The target is a DUF5615 domain-containing protein from Lacipirellulaceae, and the sequence used here may be one domain of it. Its site for this minibinder is a surface of helices, a stretch of strand and a loop.

Target sequence: MKILLDENVTHDLRHEITGHDCETVAYRGWRGIKNGELLQFAAAEGFDALVTNDTNLPYQQSQRNLPIAVIVLKAPSNDFEDIRPLVPKLLAAPDDLPKCRVTVVA

Starting binder: NKFMPKKDVRAAVINAIKAKRAKSPLARRRYVQEAVHIVAKALMDAGMDDLVEEVAKDLQDNPEQALLKLREQIRKKFDEEALKVFEKTAKELQ

Predicted complex (target, then binder):
Amino acid sequence: MKILLDENVTHDLRHEITGHDCETVAYRGWRGIKNGELLQFAAAEGFDALVTNDTNLPYQQSQRNLPIAVIVLKAPSNDFEDIRPLVPKLLAAPDDLPKCRVTVVA
Amino acid sequence: NKFMPKKDVRAAVINAIKAKRAKSPLARRRYVQEAVHIVAKALMDAGMDDLVEEVAKDLQDNPEQALLKLREQIRKKFDEEALKVFEKTAKELQ
């Protein structure tokens, strides 16, 4: 998969996401772009999934209208050591994640 | 300090100057986005990918100062030749 890490997810996580092409919002110059516009930019650039810690995203976006898969990391904090334990569950997700769906990893 | 191709330095400067001259916040944002992406690719190619977040924050949080911020990022992160290309390009485009 081609994975985009949202700006609020620690960028050091990209080193733990093995077996996928992983880019940050910063690398693309997309800091500060709102979720709806960000998803459209990501889809246009061939991303398969957005990884985010924004638990409000499922309530902000119609799941039928999601242009790519969204993976929400539900961790105790944004600290790398609290997020890193979720990476095995993220990597165990099917490579063919359903488009237009939100998947929660906790 | 690491190498940045002359064409990439010039392209980043062009976008930063367009951002400075932009008539709208949306146009300025898009020029800054492109300048950041050019520098980010150069950092990745130079093995300095850990510094991408700093450049993105510095430029995108200060879009009205993008040209000044770009100069300081190039000075800090790349070789003297890249800074010379910056200065020459910026002078030519005033």

On the target, the site takes in helical H11, R14, H15, A26, Y27, R28, E37 and F41, strand residues C22, E23 and T24, and loop residues G29, W30, R31 and I33. The starting binder meets it with its second and third helices. Every structure and outcome here is a computed prediction, with no binding measurements behind it. Each candidate makes substitutions in the binder and is compared with the current lead, initially the starting design.

Q: How does Q33R compare with the starting design?

A: It scores below it. Binder Q33, in helix 2, rests against target G29. The longer arginine keeps that contact and reaches target I33 and F41, but the salt bridge between binder R29 and target E37 disappears. The added packing apparently does not make up for the lost charge pair.

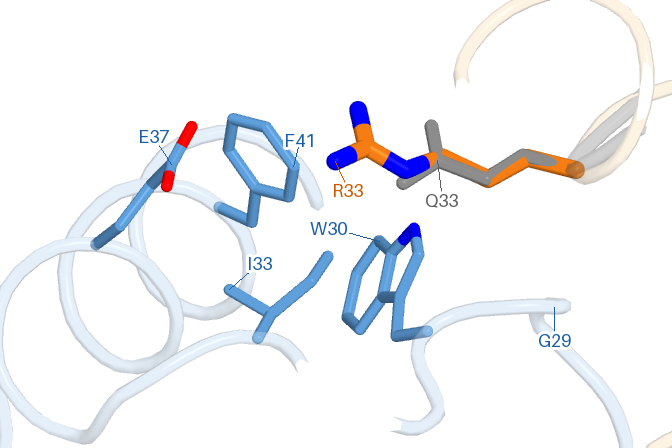
Q33R near target G29, I33, E37 and F41, with the old side chain gray, the new one orange and target residues blue. The close-ups each come from a single predicted structure, whose polar contacts are dashed; only those that persist from model to model count as bonds in the text.

Q: What does V52L do?

A: It is predicted to bind far worse. Binder V52, in helix 3, sits against target A26 and Y27, whereas the leucine version has no reliable placement on the target. Both side chains are hydrophobic, so the likely problem is shape, with leucine too long for a space that fits valine.

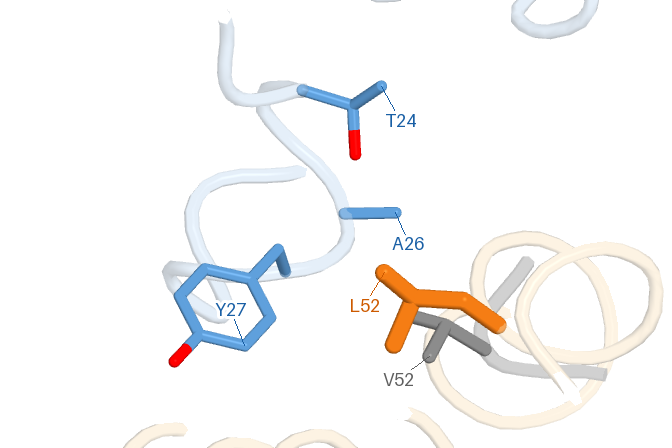
V52L overlaid on the lead's pose, beside target T24, A26 and Y27.

Q: How does R30L+R75K+E80P fare?

A: This candidate scores far below the current lead and yields no trustworthy complex. Binder R30 only grazes target E37 and F41, while R75 and E80, in helices 4 and 5, have no lasting target contact. Losing a positive charge near the target's glutamate could matter, as could a proline in a helix, but the effects cannot be separated.

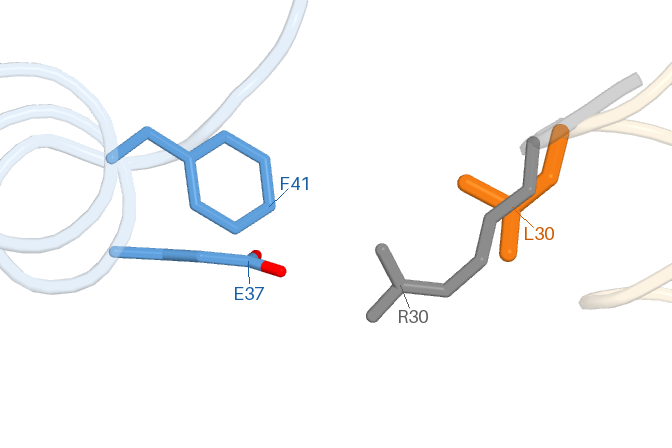
R30L overlaid on the lead's pose, with target E37 and F41.

Q: What follows from Q60Y?

A: Predicted binding is far worse. Binder Q60, in helix 3, lies against target G29 and R31 and hydrogen-bonds to the backbone of both. With tyrosine, the binder's position becomes uncertain. A rigid aromatic ring probably cannot reproduce the bonds that a slender, flexible amide makes to this loop.

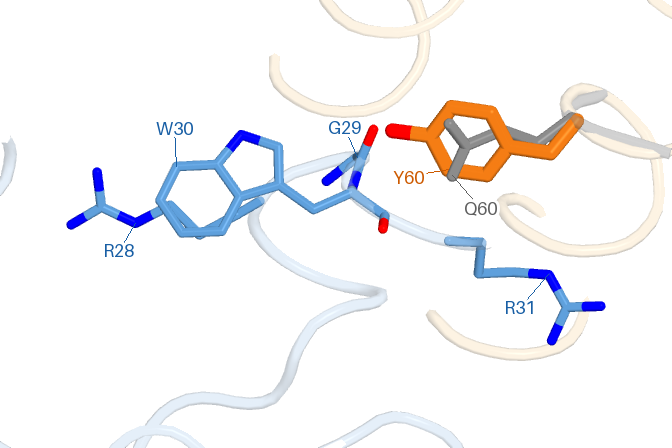
Q60Y overlaid on the lead's pose, next to target G29, W30 and R31.

Q: Where does K57L rank?

A: It scores far below the current lead. Binder K57, in helix 3, lies alongside target R31. Removing one of two neighboring positive charges might seem helpful, yet leucine leaves no dependable binding arrangement. Lysine's long, flexible chain may suit this polar spot better, though the contacts do not settle the reason.

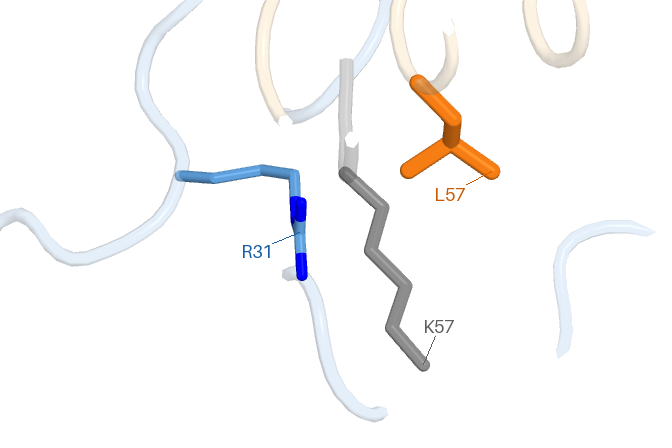
K57L shown with target R31.

Q: What is the effect of H37L+K41Y+E53P?

A: The candidate is predicted to bind far worse, and its docking is unreliable. In the lead, binder H37 hydrogen-bonds to the backbone of target Y27 and packs against Y27 and R28, and binder K41 also touches Y27. Binder E53 touches target H11 and hydrogen-bonds to T24. Leucine and proline cannot make those side-chain bonds, and proline may distort helix 3, but no one substitution can be blamed.

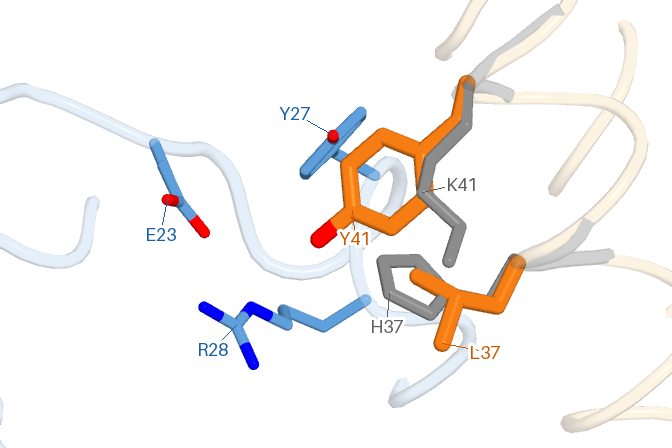
K41Y and H37L overlaid on the lead's pose, around target E23, Y27 and R28.

Q: How does E53T perform?

A: It scores far below the current lead. Binder E53 reaches from helix 3 to target H11 and T24, and with threonine no convincing complex forms. Threonine is short, uncharged and branched close to the backbone, so it may be a poor stand-in for a carboxylate beside these polar residues.

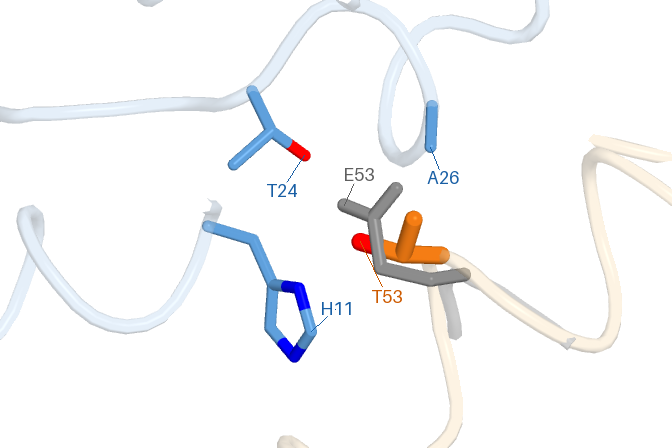
E53T overlaid on the lead's pose, facing target H11, T24 and A26.

Q: What happens with A40F?

A: Binding is expected to be far worse. Binder A40, in helix 2, sets its methyl group against target Y27. The phenylalanine version finds no clear position on the target, which suggests that the surfaces come too close here to admit a ring. The starting design is still the current lead.

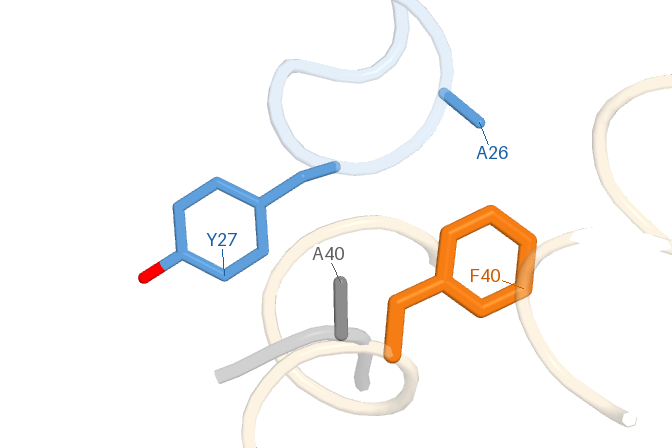
A40F overlaid on the lead's pose, by target A26 and Y27.

Q: What comes of M44W+D45E+E53D?

A: It scores above the current lead and replaces it. In helix 2, binder M44 touched only target Y27, while W44 spreads across R14, E23 and Y27. A broad indole ring can cover both an aromatic neighbor and the carbon stems of charged side chains. Binder D53 keeps an acidic group and hydrogen-bonds to target H11, where E53 bonded to T24. Binder position 45 makes no persistent contact either way. Tryptophan is a plausible contributor, but the gain belongs to the set.

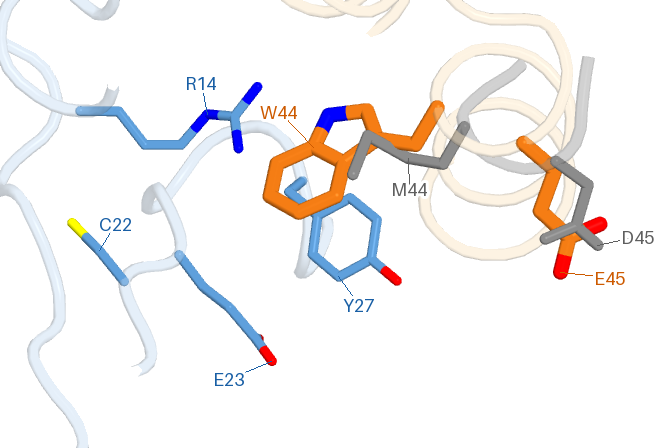
M44W and D45E with target R14, C22, E23 and Y27.

Q: How does L51A compare?

A: It is predicted to bind better and is carried forward. Neither leucine nor alanine at this helix 3 position has a regular contact with the target. Elsewhere, however, binder W44 gains contact with target T24, binder D49 packs against target H11, and binder D50 hydrogen-bonds to that histidine. The smaller side chain may let the binder's helices settle differently against the site.

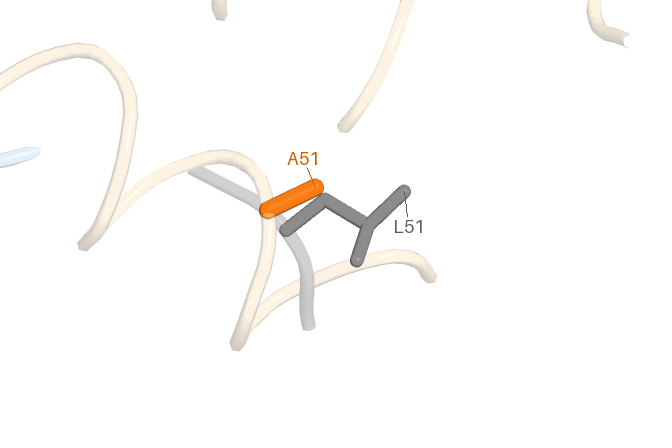
L51A, with no target residue near enough to be drawn.

Q: What does K77N bring?

A: The candidate scores above the current lead and takes its place. Binder position 77, in helix 4, stays off the interface before and after. Binder A56 now touches target R31, and a close approach between the positive charges of binder K57 and target R31 is relieved, although the two still pack together. These shifts may help, but the contacts do not show how the substitution causes them.

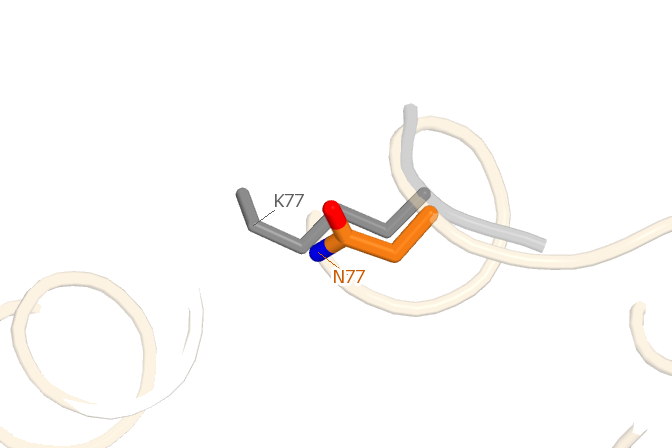
K77N, with no target residue within drawing range.

Q: How does I17L+W44Q+D50S turn out?

A: It is predicted to bind far worse. Binder Q44 retains only target Y27, giving up tryptophan's contacts with R14, E23 and T24. Binder S50 merely brushes target H11, to which D50 was hydrogen-bonded, and binder D49 loses a hydrogen bond to target H15. Binder position 17, in helix 1, remains off the interface. This candidate alone cannot show which loss matters most.

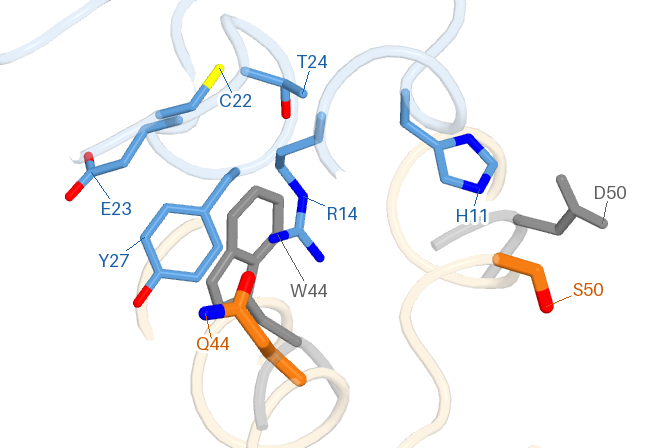
W44Q and D50S among target H11, R14, E23, T24 and Y27.

Q: What about W44Q by itself?

A: It also scores far below the current lead. Binder position 44 again touches only target Y27, and the binder loses both D49's bond to target H15 and A56's contact with target R31. This substitution is therefore enough for a large predicted loss. Tryptophan's broad face seems to cover the patch and steady other contacts in a way that glutamine cannot.

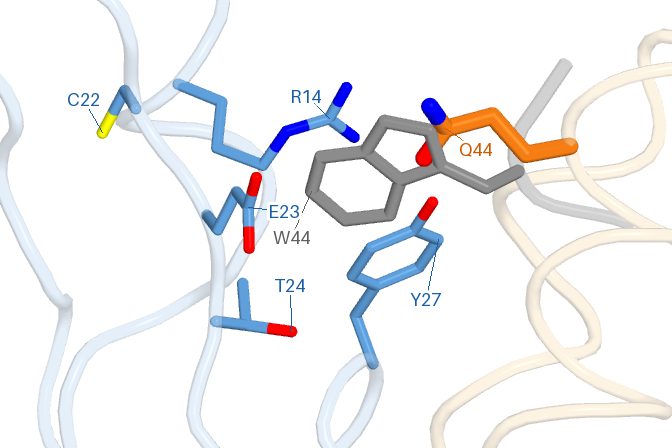
W44Q beside target R14, E23, T24 and Y27.

Q: Where does K41P+D53G+Q60F land?

A: It lands far below the current lead, without a credible complex. Binder K41 packed against target Y27, D53 by now only skimmed target H11 and A26, and Q60 bonded to the target's loop backbone. Phenylalanine cannot make those bonds, which echoes Q60Y, while proline and glycine both tend to destabilize helices. Any of these could contribute.

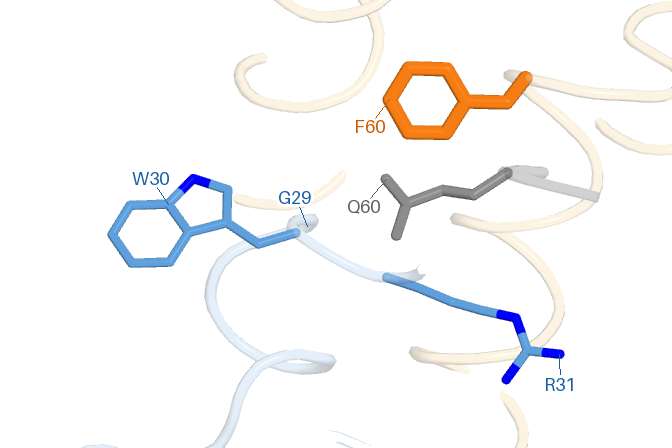
Q60F overlaid on the lead's pose, against target G29, W30 and R31.

Q: What is the result of K41F+A56W+Q60Y?

A: Modelled binding is far worse, with no well-defined docking. Aromatic rings replace binder K41 beside target Y27, binder A56 against target A26 and R31, and binder Q60 at the loop. Crowding is plausible, especially where tryptophan replaces alanine. Still, Q60Y alone caused a large drop in the starting design, so the other two cannot be judged individually.

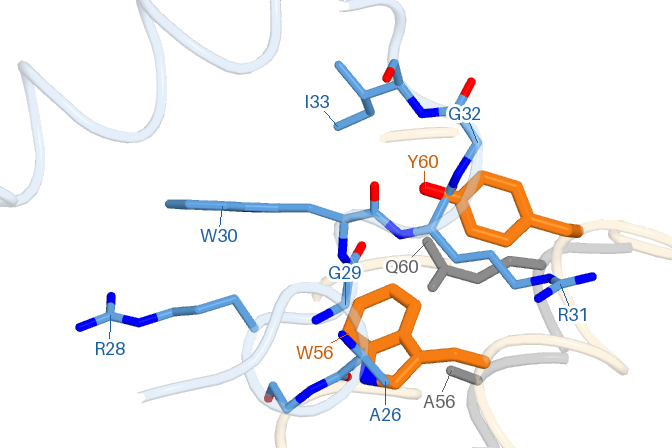
Q60Y and A56W overlaid on the lead's pose, along target A26, Y27, G29, W30 and R31.

Q: How does R29L+A40S+D49N do?

A: It scores far below the current lead and cannot be placed with confidence. Binder R29 formed a salt bridge with target E37. Binder D49 formed another with target R14, besides touching H11 and hydrogen-bonding to H15. Neutral replacements cannot keep either bridge, and serine puts a polar group where binder A40 met target Y27. The lost charges are a reasonable but unproven explanation.

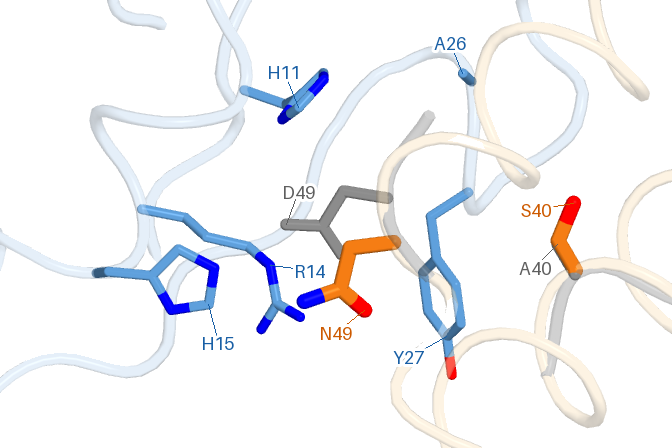
D49N and A40S overlaid on the lead's pose, near target H11, R14, H15 and Y27.

Q: What does V36F+G47P+D53E give?

A: This candidate is predicted to bind far worse, and its position on the target is uncertain. Binder V36, in helix 2, lay against target G29, where phenylalanine may not fit. Binder G47, in a loop, only just reached target R14, and proline would restrict its backbone. D53E restores the starting residue at a binder position now in slight contact with target H11 and A26. Their separate effects are unknown.

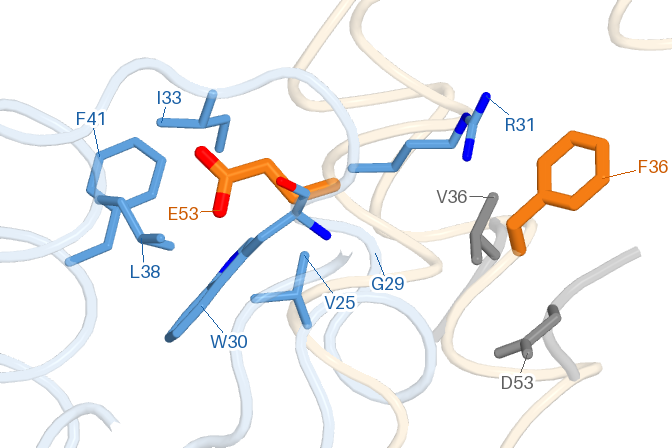
V36F and D53E overlaid on the lead's pose, with target G29, W30, R31, I33 and F41.

The best design overall carries M44W+D45E+L51A+E53D+K77N. It scores far above the starting design, and its interface is predicted with confidence.

Final binder: NKFMPKKDVRAAVINAIKAKRAKSPLARRRYVQEAVHIVAKALWEAGMDDAVDEVAKDLQDNPEQALLKLREQIRKNFDEEALKVFEKTAKELQ

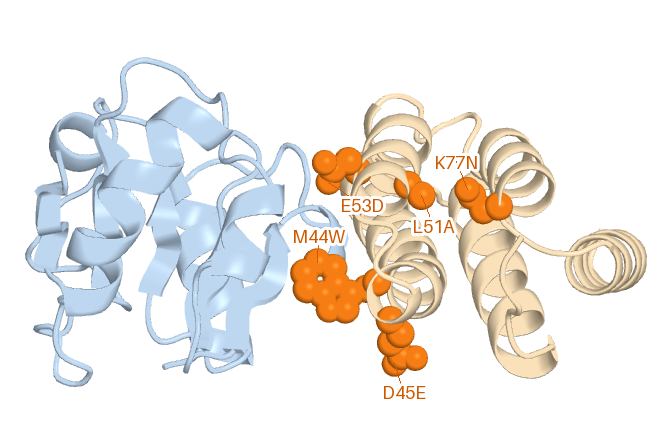
The whole final complex, with the target pale blue, the binder pale orange and side chains that differ from the start as orange spheres.

The predictions favor a binder whose second and third helices fit closely around target A26, Y27 and G29. Compact side chains serve here at binder V36, A40, V52 and A56, with direct evidence against enlargement at 40 and 52. Binder H37 bonds to the backbone of target Y27, and binder K41 packs against that residue. The favored place for a large aromatic is binder position 44, where tryptophan spans target R14, E23, T24 and Y27.

Around this center, the models favor matched polar groups: binder Q60 for the backbone of target G29 and R31, binder D49 and D50 for target H11, R14 and H15, and binder R29 for target E37. Binder K57 and D61 attend target R31, by packing and a salt bridge respectively. Every lead keeps an acid at binder position 53, though its final contact is slight, and off the interface A51 and N77 are preferred. The predictions argue against tyrosine at 60, leucine at 57, threonine at 53, glutamine at 44 and arginine at 33. Helical prolines and neutralized salt bridges also call for caution, although they appear only in combination with other substitutions.